A patch of helices with exposed leucine, methionine, valine and tryptophan poses an awkward chemical problem: a binder has to cover the greasy side chains while accommodating a polar loop and charged residues next door. Here the patch belongs to a Sel1 repeat family protein from Spirochaetaceae, and the binder is a 122-residue nanobody.

Target sequence: MVDNNKKKTIFNIIPEEGFIKIPKTGSVVVSSGDRVVLVRKANELMNKKDYNGAKRIYLAIEYSAGLIRLGDYYENNGNTLEALKMYKAAKAQAKLENISKKMADVLRVWLKS

Starting nanobody: QVQLVESGGGVVQAGGSLRLSCAASGSNYNPFEMAWYRQAPGNVRRLVAAILTILGITNYEDSVRGRFTISRDNAENTVSLQMNSLKPEDTAIYYCNVNTLDELAKGGGGSWGQGTQVTVSS

Structure prediction before any mutation:
Amino acid sequence: MVDNNKKKTIFNIIPEEGFIKIPKTGSVVVSSGDRVVLVRKANELMNKKDYNGAKRIYLAIEYSAGLIRLGDYYENNGNTLEALKMYKAAKAQAKLENISKKMADVLRVWLKS
Amino acid sequence: QVQLVESGGGVVQAGGSLRLSCAASGSNYNPFEMAWYRQAPGNVRRLVAAILTILGITNYEDSVRGRFTISRDNAENTVSLQMNSLKPEDTAIYYCNVNTLDELAKGGGGSWGQGTQVTVSS
């Protein structure tokens, strides 16, 4: 019996048109060739400034380099929350520690008032 | 580049209420701290209330604690200041200020609104 969660995941990962050829037997597993295609598509979306589209693909395939690139984008544009979400998904411990230290420093000042 | 749009200032009698609002434009901008400052004639600009956006922690100047409430609309990138039980001493120009985490780590400053006048008559 096909897992409904796996069906939803495949449907959410694959754009309507360009990636239908990727799923095999209803599995979430992405072959190394299919992964390369998805990485290229997500990088293309990044270059076109479609950050939400790129985010969906990078999260779906757990592409750490792309997620870190998004995290850096959000941090540089003053969006700490989204940066944290991206770095967490990428398991980018050094990035998370840097933000956490900045937050702790701000809190230290705040709590003295 | 962030732009701040303030509204809600005006003239009110003592004991009355006003609600100030400040919207930070810039669709991907999500500041780490949003604050209201005020400046009375002949005085320096002073913090009134602030909120840390991710943590939801608030801070108030002692003279407004219990009368003013700062709040943030998570969906709208908007900060509001509900001002109740207004006193003539609250008369000032009120300024919206926002900071990213990086700006706070570098000593603050951030971005400022143009200010909105609040006048409380006796």
């Amino acid at each position: 019996m096909v897992d409904n969660n796996k069906k939803k995941t495949i449907f959410n990962i694959i754009p309507e048109e360009g990636f239908i050829k990727i799923p095999k037997t209803g599995s979430v597993v992405v072959s190394s060739g299919d992964r390369v295609v998805l990485v290229r598509k997500a990088n293309e979306l990044m270059n076109k400034k479609d950050y939400n589209g790129a985010k969906r693909i990078y999260l779906a395939i757990e592409y750490s380099a792309g997620l870190i690139r998004l995290g850096d984008y959000y941090e540089n544009n003053g969006n700490t929350l989204e940066a944290l979400k991206m770095y967490k998904a990428a398991k980018a411990q050094a990035k998370l520690e840097n933000i956490s230290k900045k937050m702790a420093d701000v809190l230290r000042v705040w709590l003295k008032s | 580049q962030v732009q701040l749009v303030e509204s809600g200032g005006g003239v009110v009698q003592a004991g009355g209420s006003l609600r100030l609002s400040c919207a930070a434009s810039g669709s991907n901008y999500n500041p780490f701290e949003m604050a209201w400052y005020r400046q009375a004639p002949g005085n320096v600009r002073r913090l009134v209330a602030a909120i840390l956006t991710i943590l939801g922690i608030t801070n108030y100047e002692d003279s407004v604690r219990g009368r003013f409430t700062i709040s943030r609309d998570n969906a709208e990138n908007t900060v509001s200041l509900q001002m109740n039980s207004l006193k003539p001493e609250d008369t000032a120009i009120y300024y919206c200020n926002v900071n990213t985490l990086d700006e706070l780590a570098k000593g603050g400053g951030g971005s400022w609104g143009q200010g909105t006048q609040v006048t409380v008559s006796s």

Every structure and every effect on binding described here comes from computation, not experiment. Numbering runs sequentially along each chain, with no antibody scheme, and residues belong to the nanobody unless marked as the target's. CDR1, CDR2 and CDR3 are its binding loops, and the starting design is the first running best.

## Trial 1: Positions 51, 52 and 104

Can Ile51Tyr/Leu52Ala/Leu104Tyr be regarded as beneficial for predicted binding?

Result: No, it is strongly detrimental. Leu52 originally rests against target Trp110, which Ile51 only grazes, and Leu104 covers target Val106. The variant cannot be placed reliably, perhaps because alanine removes packing while the tyrosines add awkward bulk.

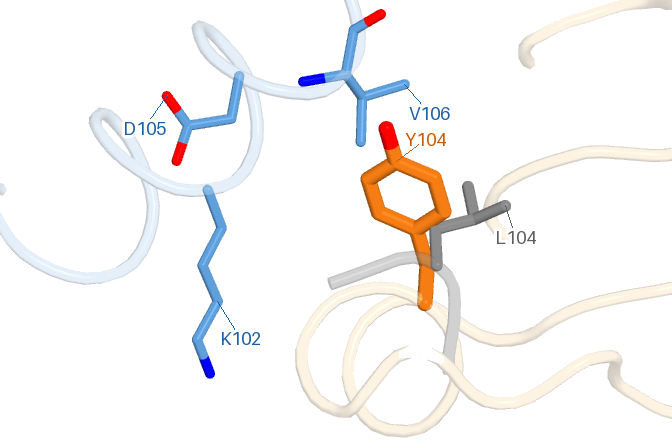
Leu104Tyr overlaid on the earlier pose, with the old side chain gray, the new one orange and target Lys102, Asp105 and Val106 blue. Here and below, any dashes link polar atoms that lie close in one sampled model; a bond that most other predictions lack is treated as absent in the text.

## Trial 2: Positions 28, 33 and 55

Is Asn28Ile/Glu33Arg/Leu55Trp predicted to hold the target more firmly than the running best does?

Result: Yes, more firmly. Ile28 trades a hydrogen bond to target Tyr73 for broader packing across target Tyr73, Tyr74 and Asn77, keeping its backbone bond to target Asn79. Trp55 reaches target Met103 as well as Leu107, while Arg33 gives up glutamate's hydrogen bond to target Trp110. Extra nonpolar contact plausibly outweighs the lost bonds, and all three substitutions carry forward.

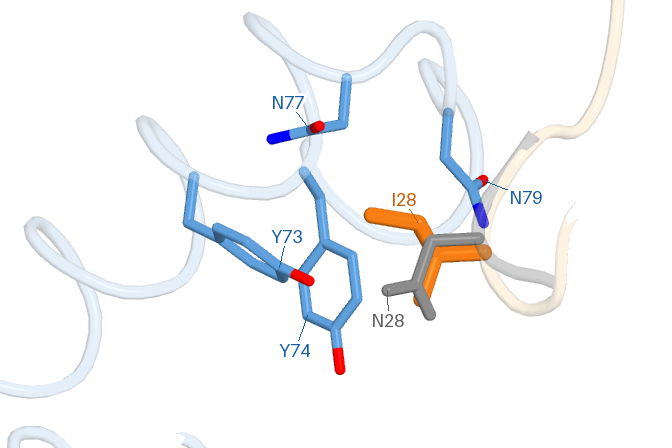
Asn28Ile overlaid in the new pose, beside target Tyr73, Tyr74, Asn77 and Asn79.

## Trial 3: Positions 28, 29 and 104

Is Ile28Leu/Tyr29Ala/Leu104Ile a predicted improvement on the running best?

Result: No, a large step backward. Leu28 merely brushes target Asn77, losing the tyrosine contacts. Target Gly78 loses both its packing with Tyr29 and its backbone hydrogen bond with Asn30. Ile104 still meets target Val106, so CDR1 looks like the source of trouble.

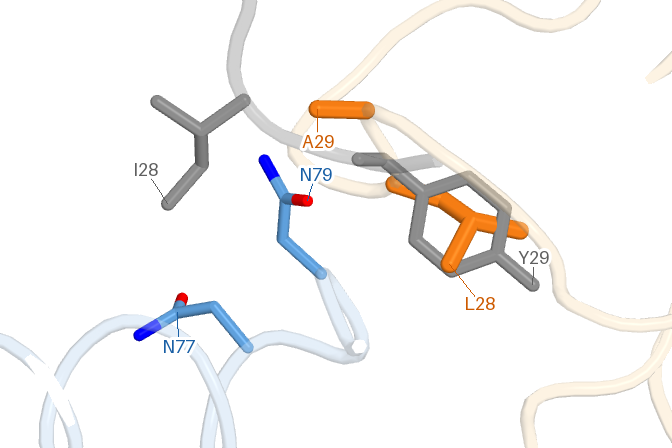
Ile28Leu/Tyr29Ala overlaid in the new pose, near target Asn77 and Asn79.

## Trial 4: Positions 31 and 104

Should we expect Pro31Leu/Leu104Pro to benefit engagement of the target?

Result: No, it is predicted to be very detrimental. Pro31 only skims target Gly78, and Leu104 sits against target Val106. No dependable pose emerges; removing one proline and adding another may reshape both loops.

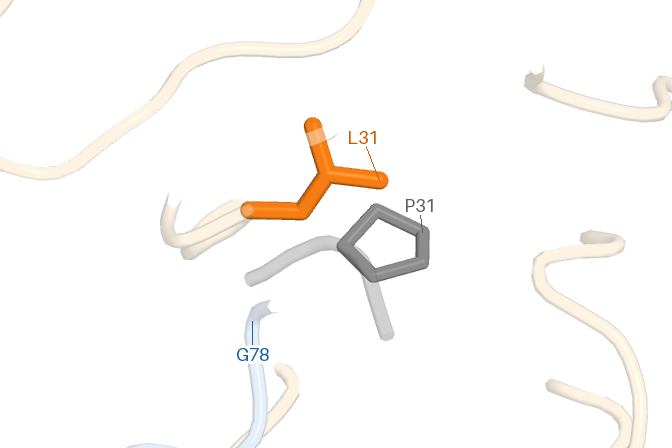
Pro31Leu beside target Gly78.

## Trial 5: Positions 52, 58 and 102

Does Leu52Met/Thr58Glu/Asp102Tyr leave the target more firmly bound in the model?

Result: No, far less firmly. Leu52 contacts target Trp110, with Thr58 at its fringe, and Asp102 forms a salt bridge with target Lys102. Tyrosine cannot keep that charge pairing, but the new pose is too uncertain to assign blame.

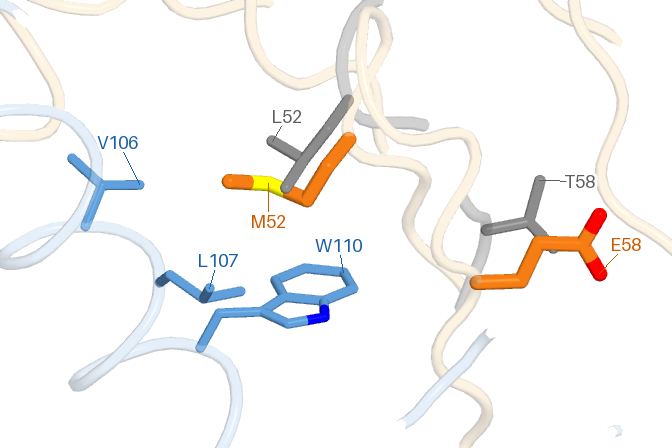
Leu52Met/Thr58Glu near target Val106, Leu107 and Trp110.

## Trial 6: Positions 30, 52 and 101

Is Asn30Arg/Leu52Met/Leu101Trp expected to improve on the running best?

Result: No, a big step backward. Beforehand, Asn30 lies along target Gly78 and Asn79, Leu52 meets target Trp110, and Leu101 nestles among target Thr80, Lys102, Met103 and Val106. The variant finds no convincing placement, possibly because arginine and tryptophan need more room.

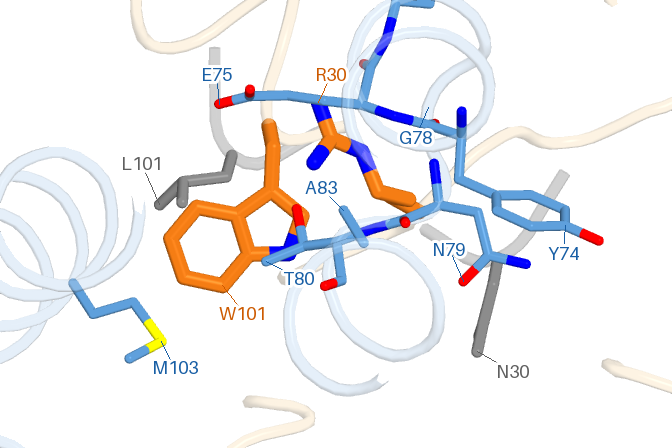
Leu101Trp/Asn30Arg overlaid on the earlier pose, with target Tyr74, Gly78, Asn79, Thr80 and Met103.

## Trial 7: Positions 30, 58 and 104

Can Asn30Trp/Thr58His/Leu104Ile be counted as beneficial for modelled binding?

Result: No, it is highly detrimental. The nanobody adopts a different pose, with position 30 leaving target Gly78 and Asn79 for target Ile14, Pro15 and Met103. Ile104 adds target Val109 and Trp110, while His58 has no stable partner. New greasy contacts apparently cannot replace the original arrangement.

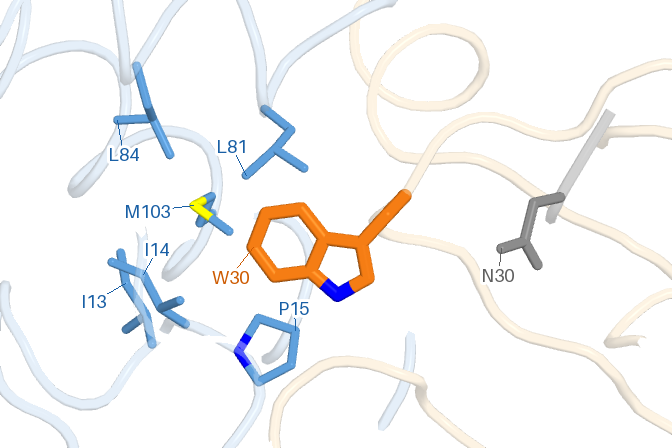
Asn30Trp overlaid in the new pose, among target Ile14, Pro15, Leu81 and Met103.

## Trial 8: Positions 29, 54 and 57

Would Tyr29Gln/Ile54Arg/Ile57Val give a firmer predicted grip?

Result: No, a much weaker one. Tyr29, Ile54 and Ile57 lean on target Gly78, Leu81 and Trp110, respectively. Their replacements cannot be located with confidence, though a charged arginine beside the target's leucine is a plausible liability.

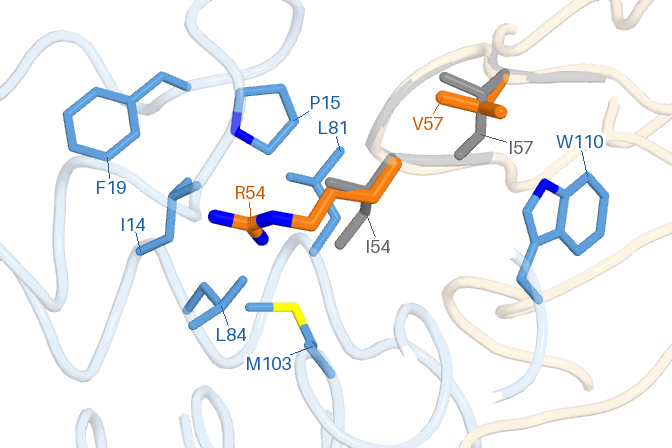
Ile54Arg/Ile57Val overlaid on the earlier pose, with target Leu81, Leu84, Met103 and Trp110.

## Trial 9: Positions 30, 32 and 101

Does Asn30Tyr/Phe32Tyr/Leu101Phe come out as a computed improvement?

Result: No, a large step backward. Phe101 keeps leucine's partners, but the pose shifts. Tyr30 moves from the target loop to target Leu81, Tyr32 loses target Thr80, Met103 and Val106, and Ile28 loses its packing. The added bulk seems to displace CDR1.

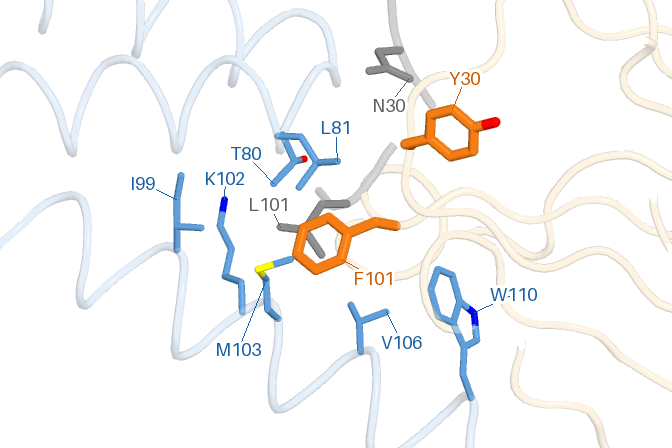
Leu101Phe/Asn30Tyr with target Thr80, Leu81, Lys102, Met103 and Val106.

## Trial 10: Positions 33 and 50

Is Arg33Trp/Ala50Pro beneficial for predicted engagement?

Result: No, it is severely detrimental. Ala50 sits against target Trp110, which Arg33 scarcely reaches. The variant's placement is unresolved; proline could distort the backbone, or tryptophan could crowd this corner.

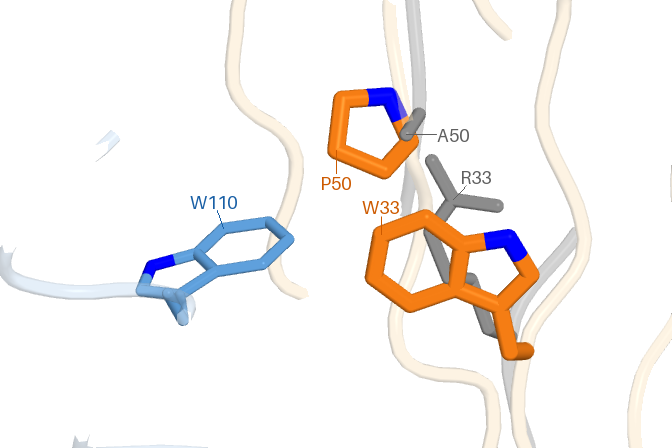
Ala50Pro/Arg33Trp around target Trp110.

## Trial 11: Positions 28 and 32

Is Ile28Gly/Phe32Leu expected to bind more firmly than the running best?

Result: No, far less firmly. Glycine deletes the side chain covering target Tyr73, Tyr74 and Asn77, while leucine replaces the ring against target Thr80, Met103 and Val106. Lost packing is a likely cause, though there is no trustworthy pose to check.

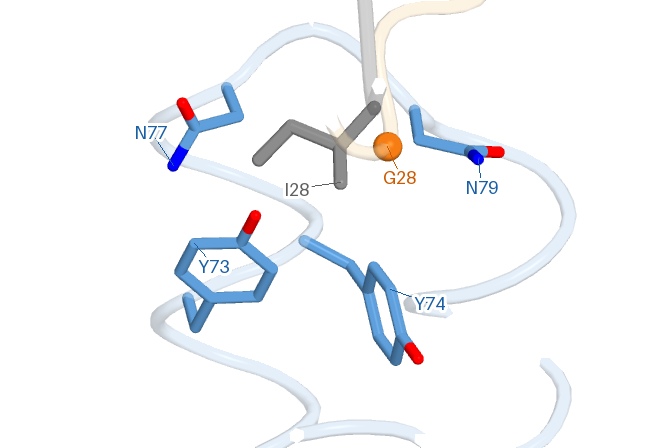
Ile28Gly beside target Tyr73, Tyr74, Asn77 and Asn79.

## Trial 12: Positions 54, 101 and 102

Is Ile54Thr/Leu101Ile/Asp102Asn predicted to be an improvement?

Result: No, a major step backward. Threonine brings polarity to the contact with target Leu81, isoleucine moves the branch point of the well-surrounded Leu101, and asparagine removes the salt bridge to target Lys102. Without a reliable pose, these effects remain tangled.

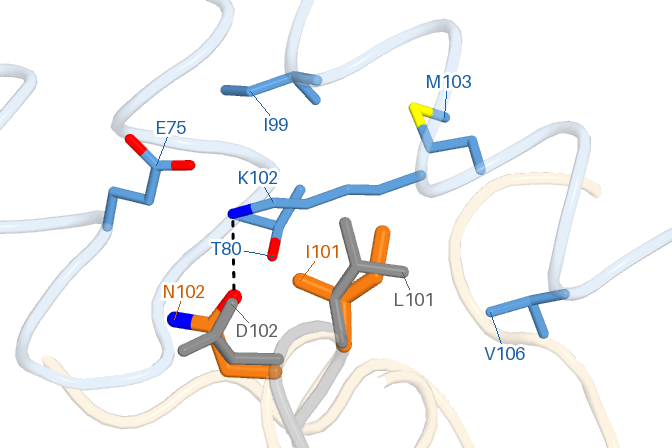
Leu101Ile/Asp102Asn with target Glu75, Thr80, Lys102, Met103 and Val106.

## Trial 13: Positions 55 and 59

Can Trp55Met/Asn59Phe be regarded as helpful to computed binding?

Result: No, it is very harmful. Met55 keeps target Leu107 but exchanges target Met103 for Ile13. Phe59 stays on target Trp110 without asparagine's hydrogen bond to target Ser113. The disturbance appears to spread, since CDR1 loses contacts with target Tyr74 and Gly78.

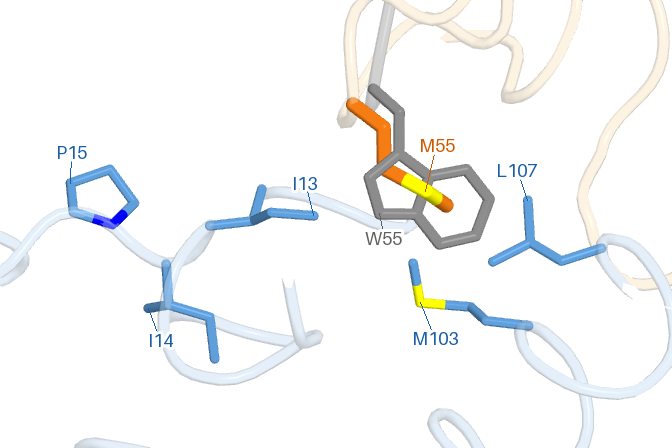
Trp55Met near target Ile13, Met103 and Leu107.

## Trial 14: Positions 28 and 101

Does Ile28Phe/Leu101Gly tighten the modelled hold on the target?

Result: No, it loosens it greatly. A bigger ring replaces Ile28 beside the target tyrosines, and glycine removes Leu101's reach to target Thr80, Lys102, Met103 and Val106. No clear binding mode survives, perhaps through crowding at one site and a gap at the other.

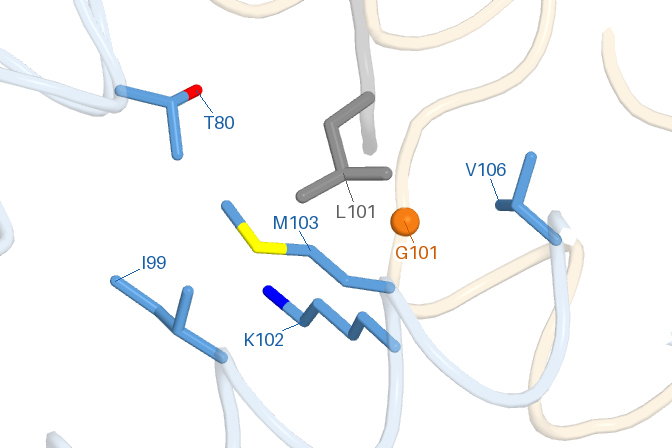
Leu101Gly among target Thr80, Ile99, Lys102, Met103 and Val106.

## Trial 15: Positions 28, 54 and 101

Should Ile28His/Ile54Trp/Leu101Thr be expected to improve on the running best?

Result: No, it falls far behind. These aliphatic residues originally meet target Tyr73, Leu81 and Met103, respectively, among others. The new pose is uncertain, and both polarity at 28 and 101 and bulk at 54 are suspects.

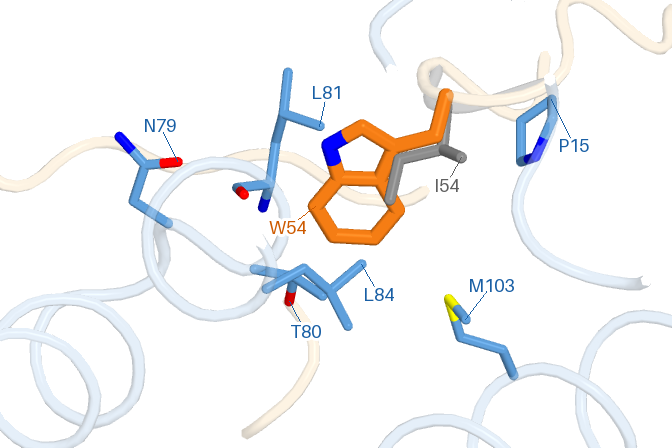
Ile54Trp overlaid on the earlier pose, with target Thr80, Leu81, Leu84 and Met103.

## Trial 16: Positions 33, 101 and 104

Does Arg33Leu/Leu101Phe/Leu104Phe benefit predicted engagement?

Result: No, it is strongly detrimental. Leu33 and Phe104 gain packing against target Trp110, and Phe101 retains leucine's partners. Yet the pose shifts and Ile28 loses target Tyr73, Tyr74 and Asn77. Trial 9 shares both Phe101 and this loss, hinting that the ring fits only by moving the nanobody.

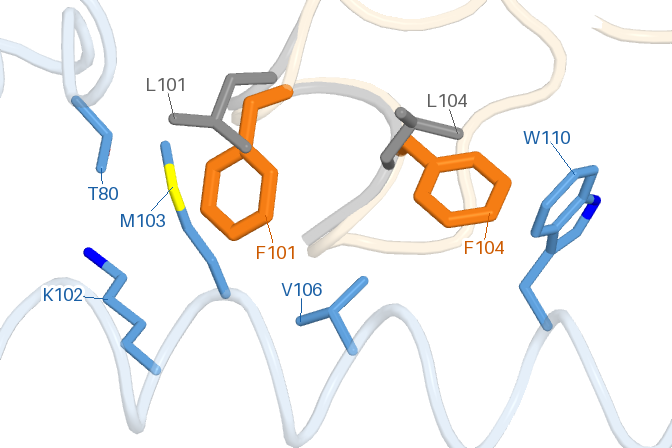
Leu101Phe/Leu104Phe overlaid in the new pose, with target Thr80, Lys102, Met103, Val106 and Trp110.

## Trial 17: Positions 54, 99 and 102

Is Ile54Met/Asn99Ala/Asp102Asn predicted to leave the target more firmly bound?

Result: Yes, more firmly. Flexible Met54 extends beyond target Leu81 to Leu84 and Met103. Asn102 replaces the salt bridge to target Lys102 with a hydrogen bond, possibly easing repulsion from nearby target Glu75. Position 99 has no lasting target contact before or after, while Arg33 settles against target Trp110. The substitutions share the credit and all enter the running best.

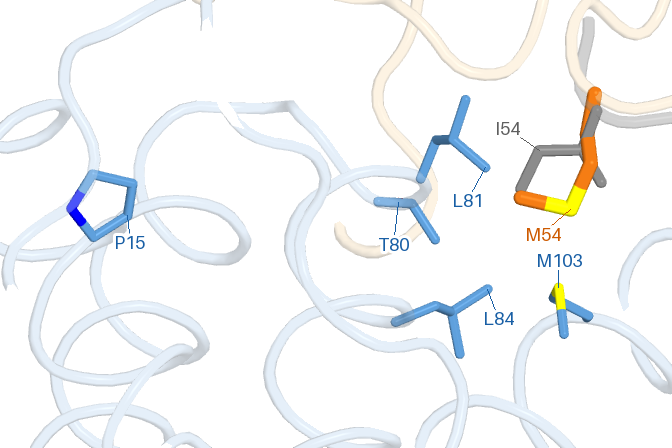
Ile54Met with target Leu81, Leu84 and Met103.

## Trial 18: Positions 100 and 105

Is Thr100Ser/Ala105Val a computed improvement on the running best?

Result: Yes, an improvement. Position 100 still touches target Gly78, and position 105 still lies against target Lys102, so the contacts do not explain the gain. Both substitutions carry forward.

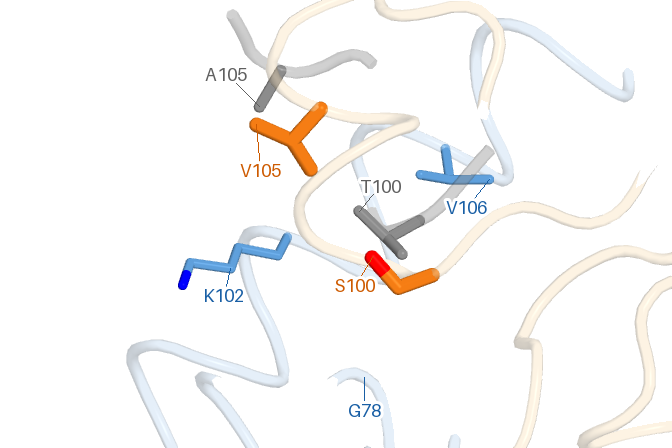
Ala105Val/Thr100Ser near target Gly78, Lys102 and Val106.

## Trial 19: Positions 54, 55 and 102

Can Met54Leu/Trp55Phe/Asn102Asp be considered beneficial for modelled binding?

Result: No, it is highly detrimental. Positions 54 and 55 keep their partners, but Phe32 and Leu101 lose target Thr80. Asp102 regains the salt bridge to target Lys102, yet gives up a hydrogen bond to the backbone of target Glu75 and puts a like charge near that residue. Repulsion may contribute, and the running best stands.

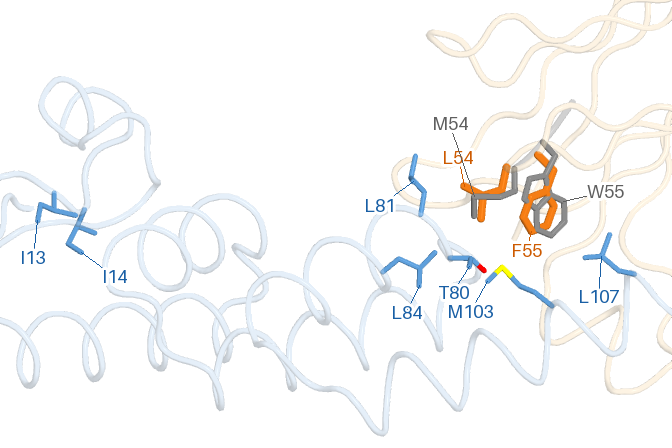
Met54Leu/Trp55Phe with target Thr80, Leu81, Met103 and Leu107.

## What this target wants

The overall best comes from trial 18 and is predicted to bind far better than the start, with a confidently modelled interface. It carries Asn28Ile/Glu33Arg/Ile54Met/Leu55Trp/Asn99Ala/Thr100Ser/Asp102Asn/Ala105Val.

Final nanobody: QVQLVESGGGVVQAGGSLRLSCAASGSIYNPFRMAWYRQAPGNVRRLVAAILTMWGITNYEDSVRGRFTISRDNAENTVSLQMNSLKPEDTAIYYCNVASLNELVKGGGGSWGQGTQVTVSS

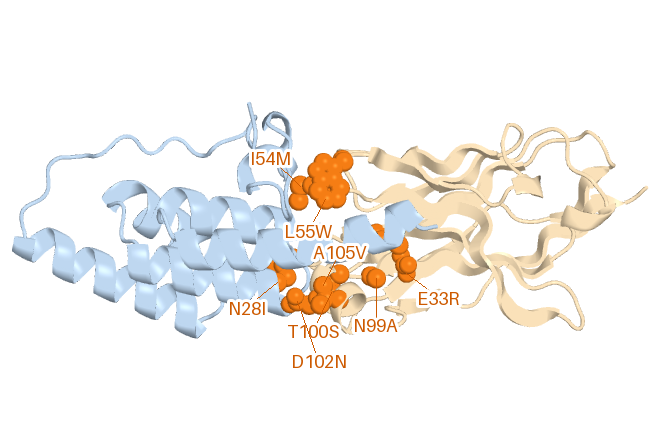
The final complex, with the target pale blue, the binder pale orange and side chains that differ from the start as orange spheres.

Because substitutions always come in groups, preferences at single positions are inferences. In CDR1, the predictions favor a branched, nonpolar Ile28 against target Tyr73 and Tyr74, Tyr29 and a compact Asn30 along target Gly78 and Asn79, and aromatic Phe32 over target Met103 and Val106.

In CDR2, they favor flexible, nonpolar Met54 on target Leu81 and the broad ring of Trp55 across target Met103 and Leu107, with Ala50, Leu52, Ile57 and Asn59 surrounding target Trp110. In CDR3, they favor leucines at 101 and 104 against the target helix, and a neutral hydrogen bonder at 102 between target Glu75 and Lys102.

The predictions discourage combinations that put bulk at 30, reshape Leu101, bring charge to 54 or introduce proline at contact positions. Above all, they favor adding nonpolar contact only where it leaves CDR1 seated on the target's tyrosines and neighboring loop.